Shaping a nanobody against an LprI domain protein

A site that mixes exposed hydrophobic side chains with polar groups poses a double problem: a binder must cover the greasy surface while supplying hydrogen bonds to the polar atoms it takes away from water. Here that site is a mostly helical surface of the lysozyme inhibitor LprI N-terminal domain-containing protein from Rhodobacterales.

Target sequence: MGALFCVATGAYALPNTPSERLRAFADCAGRFSALEEHQRLFDGPLSAQTARQVQFLNDLIAAMLPDAQETGREVLSWRIDAKFAQAALLQQAVFGTDNRRANRAQVLATQYIQGCRSLLPGV

Starting nanobody: QLQLVESGGGLVQAGGSMRLSCAASGFSSYAAMGWHRQAPGKQRELVAKIALGIPLYDDSVKGRFTISRDNTKNTVYLQMNSLKVEDTAVYYCAALREGSFKLTTYWGQGTQVTVSS

The predicted pose of the binder on its target:
Amino acid sequence: MGALFCVATGAYALPNTPSERLRAFADCAGRFSALEEHQRLFDGPLSAQTARQVQFLNDLIAAMLPDAQETGREVLSWRIDAKFAQAALLQQAVFGTDNRRANRAQVLATQYIQGCRSLLPGV
Amino acid sequence: QLQLVESGGGLVQAGGSMRLSCAASGFSSYAAMGWHRQAPGKQRELVAKIALGIPLYDDSVKGRFTISRDNTKNTVYLQMNSLKVEDTAVYYCAALREGSFKLTTYWGQGTQVTVSS
């Protein structure tokens, strides 16, 4: 490397193995699927934008599966579990009447989605 | 930018009624709109909200308070009947906006409601 030091302080948050990356993509495909369905209740154009992100992640997963150690069934189960977990957070944030629980769900739902956004390319 | 403008607070006798209004601007969609209150020495707590057209109430105000929304004016109302001294608080309008990657709660400046015995 050059004299300026290519020290990657934060790069340690990225998944290091193909299996870890596949799990992260499956998790995010599930969470975006929950978000898309939730947005459809409020804003059709916003939900259509999110649906394109779901399709991108599903295409990425499909491209990775032939060389993966995990089966399609395992990856589907990760996607489904993440979808249900995200849907529960979104429902609590919007419909919950316990202020503290609803606020925690709002924060967590946002954190998971922003984490997933950080895994997407700059498109 | 979302702005929430509250009106309607003031002093009222116990047993009386009061109507709060909150006009929102800056967005075309909200997941929920509603009211929270903060009494002296207490934390801010939900009073009522409308989520997807569904009114939801804290147990302490059910049957006495009614929340409604005028979609043509993007305004939410809180009709408060049978007021009690314990309803005395600063009332804050809140709007939950859903963006592409973030749920954000926006707050009004608050309006004082004082219920005297």
């Amino acid at each position: 490397m050059g004299a300026l030091f290519c020290v990657a302080t934060g790069a340690y948050a990225l998944p290091n193995t193909p299996s870890e990356r596949l799990r992260a993509f499956a998790d995010c495909a599930g969470r975006f699927s929950a978000l898309e369905e939730h947005q459809r209740l409020f804003d059709g154009p916003l939900s259509a934008q999110t649906a394109r992100q779901v399709q991108f992640l599903n295409d990425l997963i499909a491209a990775m599966l032939p060389d993966a150690q995990e089966t399609g069934r395992e990856v589907l189960s990760w996607r489904i579990d993440a979808k249900f977990a995200q849907a529960a957070l979104l429902q609590q944030a919007v419909f919950g009447t316990d202020n503290r629980r609803a606020n925690r769900a709002q924060v967590l739902a946002t954190q998971y989605i922003q984490g997933c956004r950080s895994l997407l390319p700059g498109v | 930018q979302l702005q929430l403008v509250e009106s309607g607070g003031g002093l009222v006798q116990a047993g009386g009624s009061m109507r709060l209004s909150c006009a929102a601007s800056g967005f075309s969609s909200y997941a929920a709109m509603g009211w929270h209150r903060q009494a002296p020495g207490k934390q801010r707590e939900l009073v009522a909200k409308i989520a997807l057209g569904i009114p939801l109430y804290d147990d302490s105000v059910k049957g006495r308070f009614t929340i409604s929304r005028d979609n043509t004016k993007n305004t939410v109302y809180l009709q408060m009947n049978s007021l009690k001294v314990e309803d005395t608080a600063v009332y804050y309008c809140a709007a939950l906006r859903e963006g592409s990657f973030k749920l954000t709660t926006y707050w009004g400046q608050g309006t004082q409601v004082t219920v005297s015995s």

All structures and outcomes are computed, and none has been checked by experiment. Numbering is sequential along each chain, with no antibody scheme. Every mutation is in the binder, and each mutant is compared with the parent, the best design so far.

We begin with L52D in CDR2, where leucine lies against target L41, F42 and F95. Predicted affinity decreases sharply. No reliable binding mode emerges, probably because a charged carboxylate is costly to bury among hydrophobic side chains.

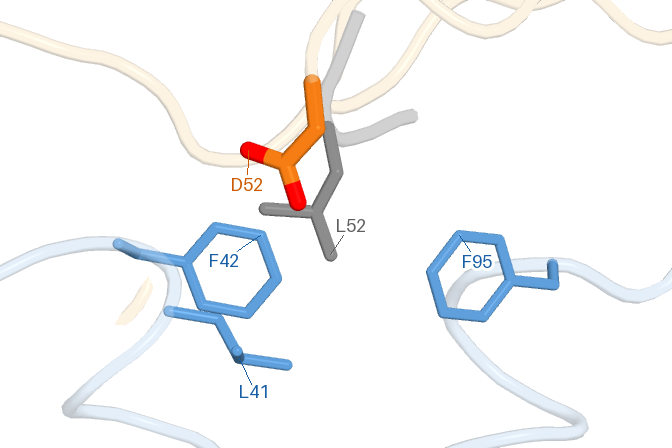
L52D on the parent's pose near target L41, F42 and F95, with the old side chain gray, the new one orange and target residues blue. Here and below, any dashes link polar atoms that lie close in one sampled model; some don't hold up in repeat predictions, and the text doesn't count them.

K49R replaces a CDR2 lysine that hydrogen-bonds to the backbone of target V94 and G96 and rests on F95. Computed binding goes far down, with no convincing complex. Arginine keeps the charge, so lysine's shape and bonding geometry seem to matter.

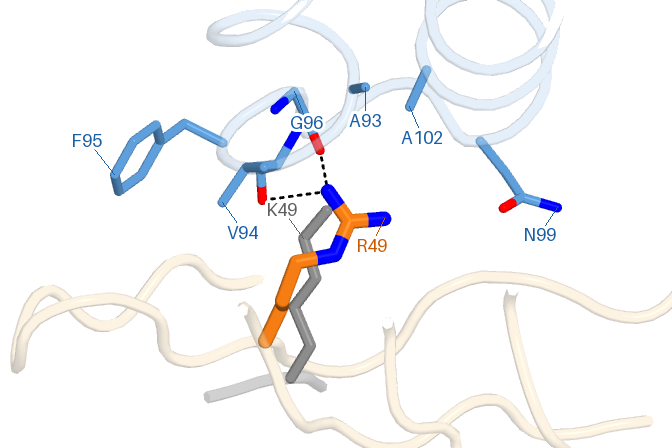
K49R beside target V94, F95 and G96.

Y30F and K102S alter a CDR1 tyrosine grazing target F42 and a CDR3 lysine resting on target T110. Predicted affinity increases greatly, and this mutant becomes the parent. The phenylalanine still grazes F42, and the serine brushes target T110 and Q114. Binder L52 gains target V94, and binder L103 gains target A109. Closer seating may explain the improvement, but neither mutation can take sole credit.

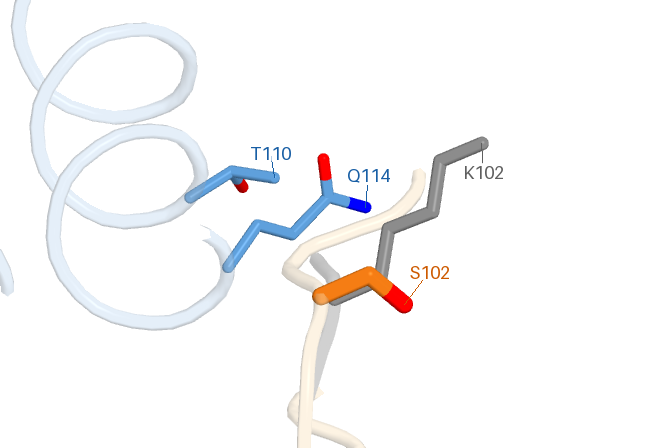
K102S beside target T110 and Q114.

Next come S29A in CDR1 and L96I in CDR3. The serine touches target F42 and hydrogen-bonds to D43, while the leucine meets target V94 and Q106. Computed binding drops steeply. Neither new residue holds a lasting contact and the nanobody shifts, suggesting that one or both originals help position it.

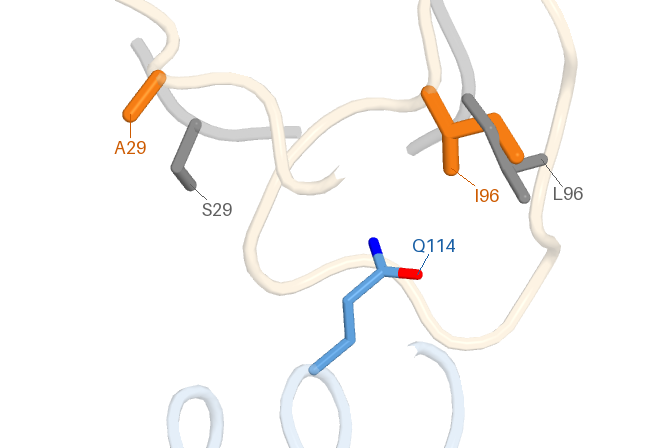
S29A and L96I with target Q114, the parent overlaid on the mutant's pose.

A51W enlarges a CDR2 alanine that sits against target V94 and F95. The result is a large decrease in predicted affinity. Tryptophan reaches target L90, A93, Q106 and A109 and hydrogen-bonds to T110, but the binder moves, and its A31, K49 and L52 lose contacts with target V94 or F95. The ring apparently pushes its neighbours out of place.

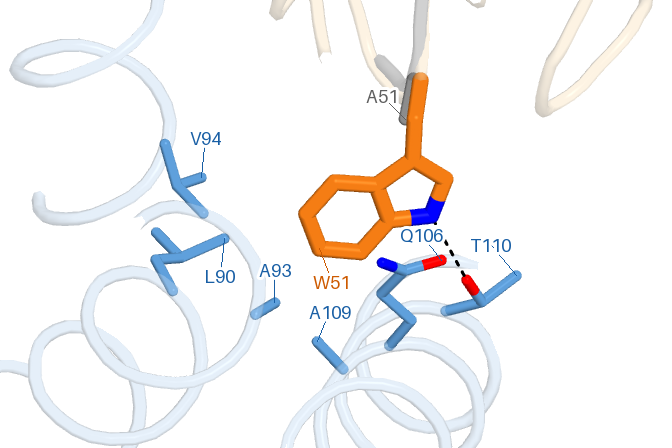
A51W among target L90, A93, Q106 and T110, the parent overlaid on the mutant's pose.

E98M and F101Y both fall in CDR3. The glutamate hydrogen-bonds to target H38, makes a backbone bond with Q39 and touches F42; the phenylalanine contacts target F32, I113, R117, L120 and V123. Computed binding goes up, and both mutations are carried forward. Methionine lies along target L35, H38, Q39 and F42, while tyrosine keeps target R117 and adds hydrogen bonds with Q53 and Q114. Either change could be responsible.

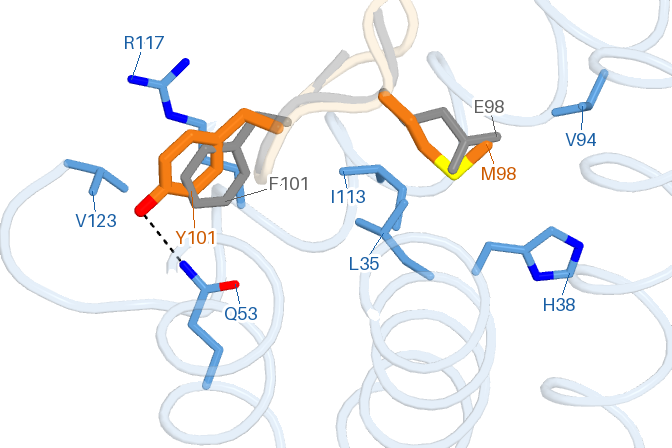
E98M and F101Y with target L35, H38, Q53 and R117.

L96P and L103V replace two CDR3 leucines. The first contacts target V94 and Q106; the second contacts target L90, Q106 and A109, with backbone hydrogen bonds to Q106 and T110. Predicted affinity falls heavily, leaving no dependable pose. Proline and branched valine may distort the loop as well as remove packing.

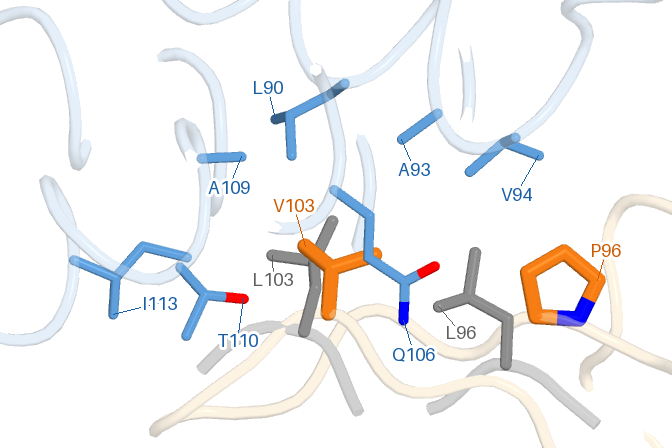
L96P and L103V with target L90, V94, Q106 and A109.

M98V and G99R change the methionine along target L35, H38, Q39 and F42 and the adjacent glycine, whose backbone bonds to Q39. Predicted affinity decreases. Valine keeps only H38 and F42, and arginine merely skims target L35, Q39 and L46. Both positions lose their backbone hydrogen bonds to Q39, a plausible cause.

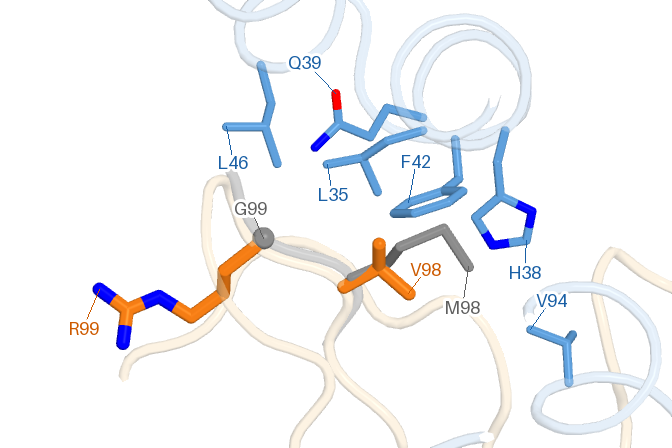
M98V and G99R with target L35, H38, Q39, F42 and L46.

K49P returns to the lysine that bonds to the backbone of target V94 and G96. Computed binding plunges, and the nanobody cannot be placed reliably. Proline cannot donate those hydrogen bonds and may also disturb the strand.

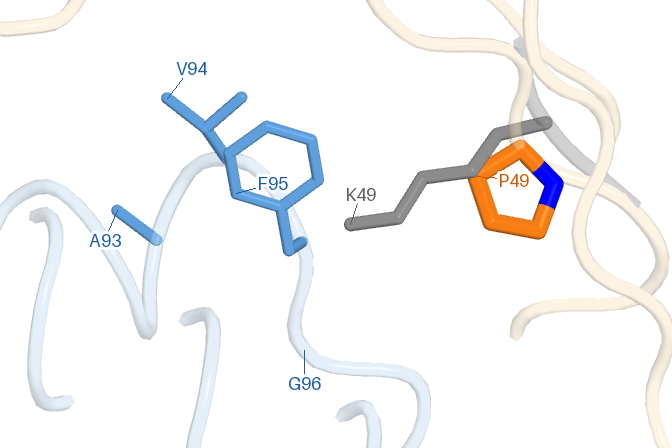
K49P on the parent's pose near target V94, F95 and G96.

K49S and S100T change that same lysine and a CDR3 serine in loose contact with target L35, Q39, Q49 and their neighbours. Predicted affinity decreases greatly, and no trustworthy complex forms. Serine is probably too short to reach the target backbone from position 49, though the threonine may contribute.

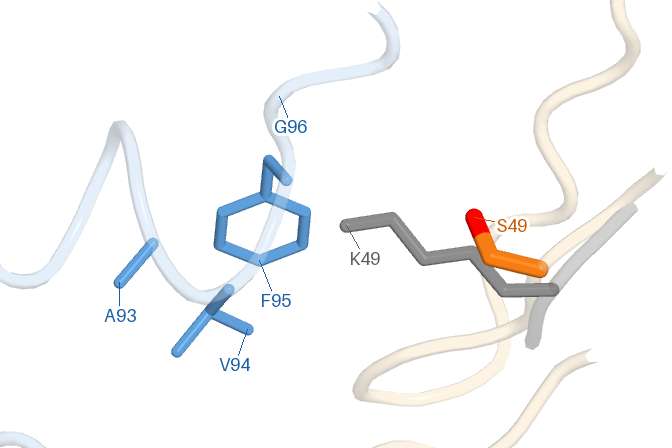
K49S on the parent's pose near target V94, F95 and G96.

R97W and M98F replace a CDR3 arginine with no lasting target contact and the methionine beside target H38 and Q39. Computed binding goes down. Tryptophan finds no partner either. Phenylalanine covers the same residues as methionine but lacks the backbone bond to Q39, so the added bulk may displace the loop.

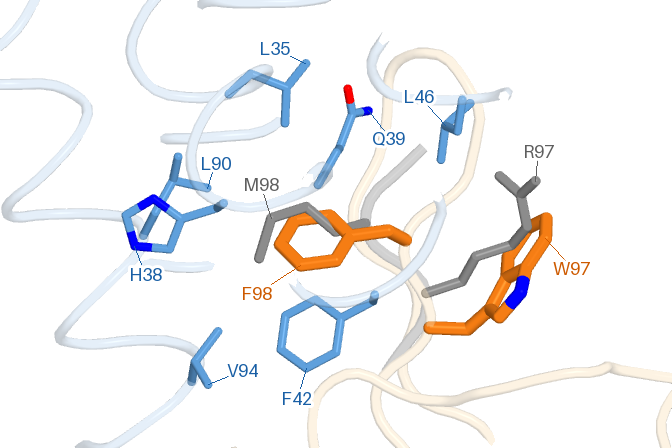
R97W and M98F with target L35, H38, Q39 and F42.

L56F and S102K alter a CDR2 leucine on target F95 and T97 and the serine brushing target T110, I113 and Q114. The pair lowers predicted affinity. Phenylalanine keeps the leucine's partners and lysine rests on T110, but binder R44 loses its backbone bond to target N99, and binder A51 leaves target V94. Either larger residue could be holding the surfaces apart.

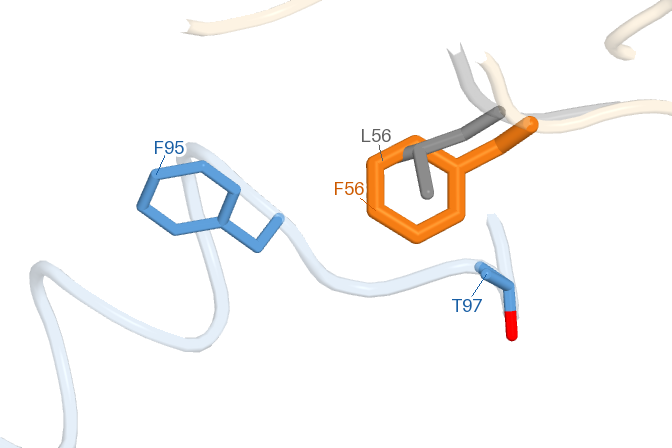
L56F beside target F95 and T97.

A51Y and M98L change the alanine against target V94 and F95 and the methionine spanning target L35 to F42. Computed binding goes down sharply. Tyrosine adds F42, but binder L52 loses F95, and the new leucine retains only target H38 and the backbone bond to Q39. Crowding at 51 would fit the tryptophan result, although both mutations may matter.

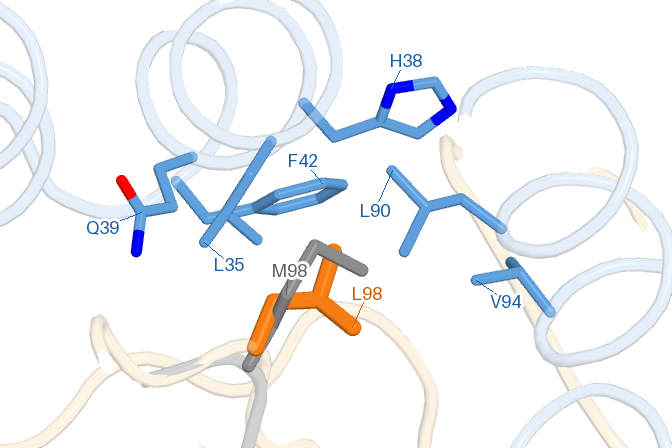
M98L with target L35, H38, Q39 and F42.

M98S, on its own, shortens the side chain lying along target L35, H38, Q39 and F42. Predicted affinity increases, giving a new parent. Serine hydrogen-bonds to H38 and preserves the backbone bond to Q39. It thus makes the bonds glutamate made, without the charge, and these appear to be worth more than methionine's packing.

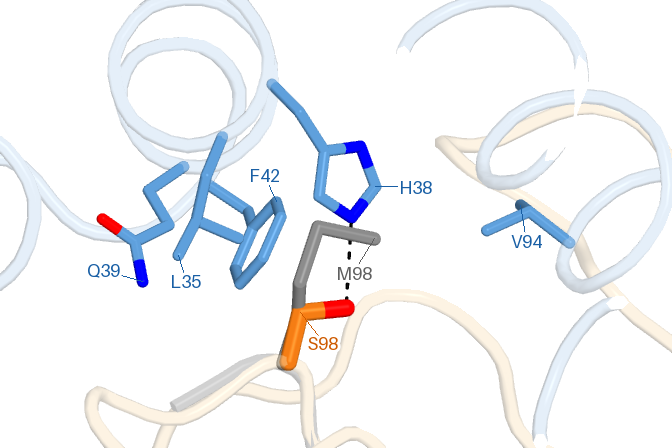
M98S with target L35, H38, Q39 and F42.

S29H and S102T replace two serines, one hydrogen-bonded to target D43 and the other now resting on target T110. Computed binding declines. Histidine still touches D43 but bonds to the backbone of target F42 instead, threonine stays on T110, and binder S100 loses a hydrogen bond to target Q49. The rearranged polar contacts may be a poorer set.

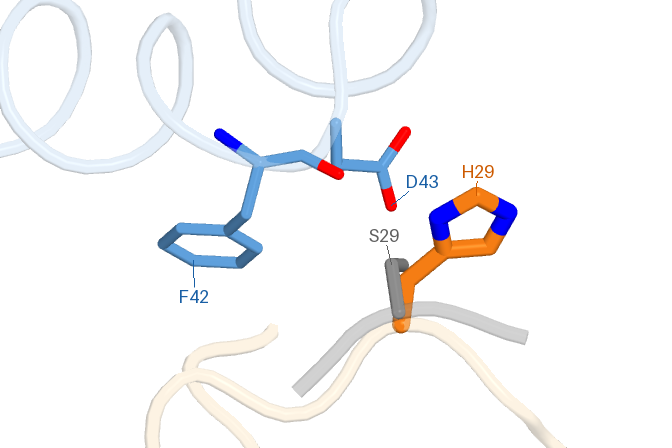
S29H beside target F42 and D43.

F30M and K49Q change the phenylalanine grazing target F42 and the lysine bonded to target V94 and G96. A large drop in predicted affinity follows, with no credible binding mode. Glutamine is shorter than lysine and uncharged, so it probably cannot hold that backbone as well, though F30M is not tested separately.

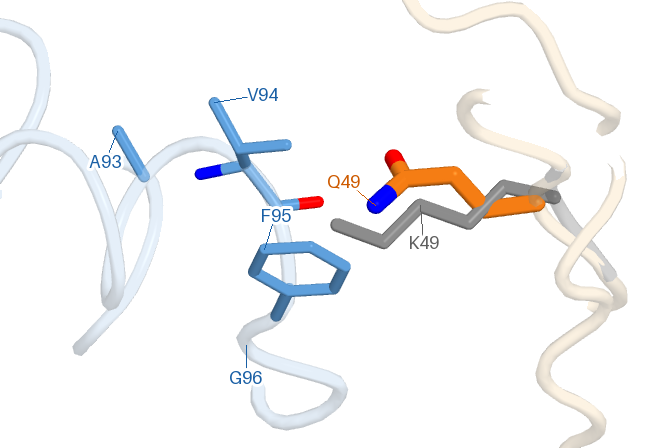
K49Q on the parent's pose near target V94, F95 and G96.

Y101W and L103R replace the tyrosine on target R117 and the leucine on target L90 and A109, whose backbone bonds to Q106 and T110. Computed binding falls steeply, and the pose becomes uncertain. Burying arginine in a hydrophobic spot is a likely cost, and the larger ring may add to it.

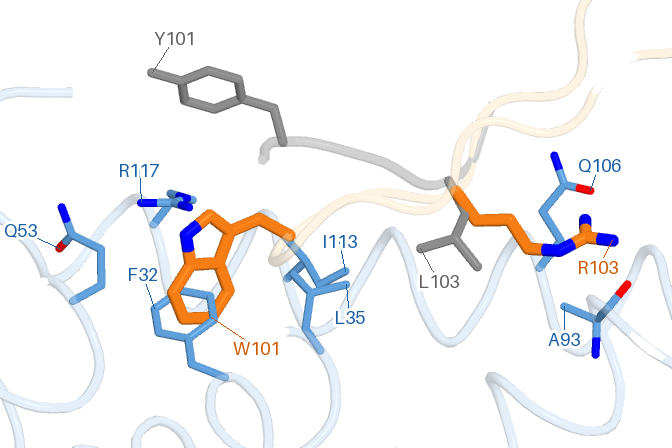
Y101W and L103R on the parent's pose near target Q106, I113 and R117.

S102I puts a branched hydrophobic residue in place of the serine on target T110. Predicted affinity decreases. Isoleucine also touches T110, but binder L103 loses target A109. That contact first appeared in the mutant carrying K102S, which suggests that a small residue here lets its neighbour settle.

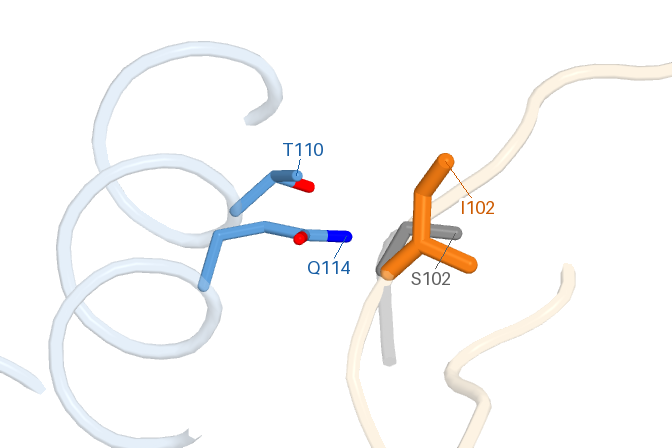
S102I beside target T110 and Q114.

The best design overall is the M98S mutant, which differs from the start by Y30F, E98S, F101Y and K102S. Its predicted affinity is far higher than the start's, and its interface is modelled with confidence.

Final nanobody: QLQLVESGGGLVQAGGSMRLSCAASGFSSFAAMGWHRQAPGKQRELVAKIALGIPLYDDSVKGRFTISRDNTKNTVYLQMNSLKVEDTAVYYCAALRSGSYSLTTYWGQGTQVTVSS

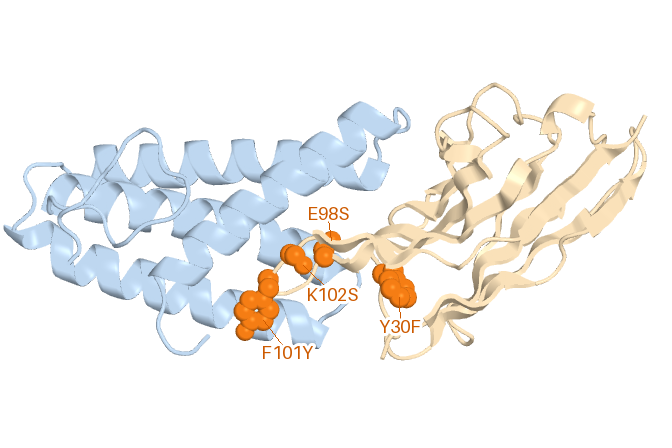
The final complex, with the target pale blue, the binder pale orange and the side chains that differ from the start as orange spheres.

Against this target, the predictions favor a hydrophobic centre held by well-placed hydrogen bonds. Binder L52, I54, L56 and L96 cover the patch formed by target L41, F42, V94 and F95, while binder L103 meets target L90 and A109 and bonds through its backbone to Q106 and T110. Position 49 calls for lysine, reaching the backbone of target V94 and G96; even arginine does not substitute.

Around that centre, the models favor small side chains: alanine at binder 51, and serine at 98 for target H38, at 102 beside target T110 and, less certainly, at 29 for target D43. Phenylalanine at binder 30 and tyrosine at 101 belong to the best design, but their separate effects are unknown. The changes to avoid are charge at binder 52 and probably 103, large rings at 51, bulk at 102, and CDR3 mutations that give up the backbone hydrogen bonds to target Q39.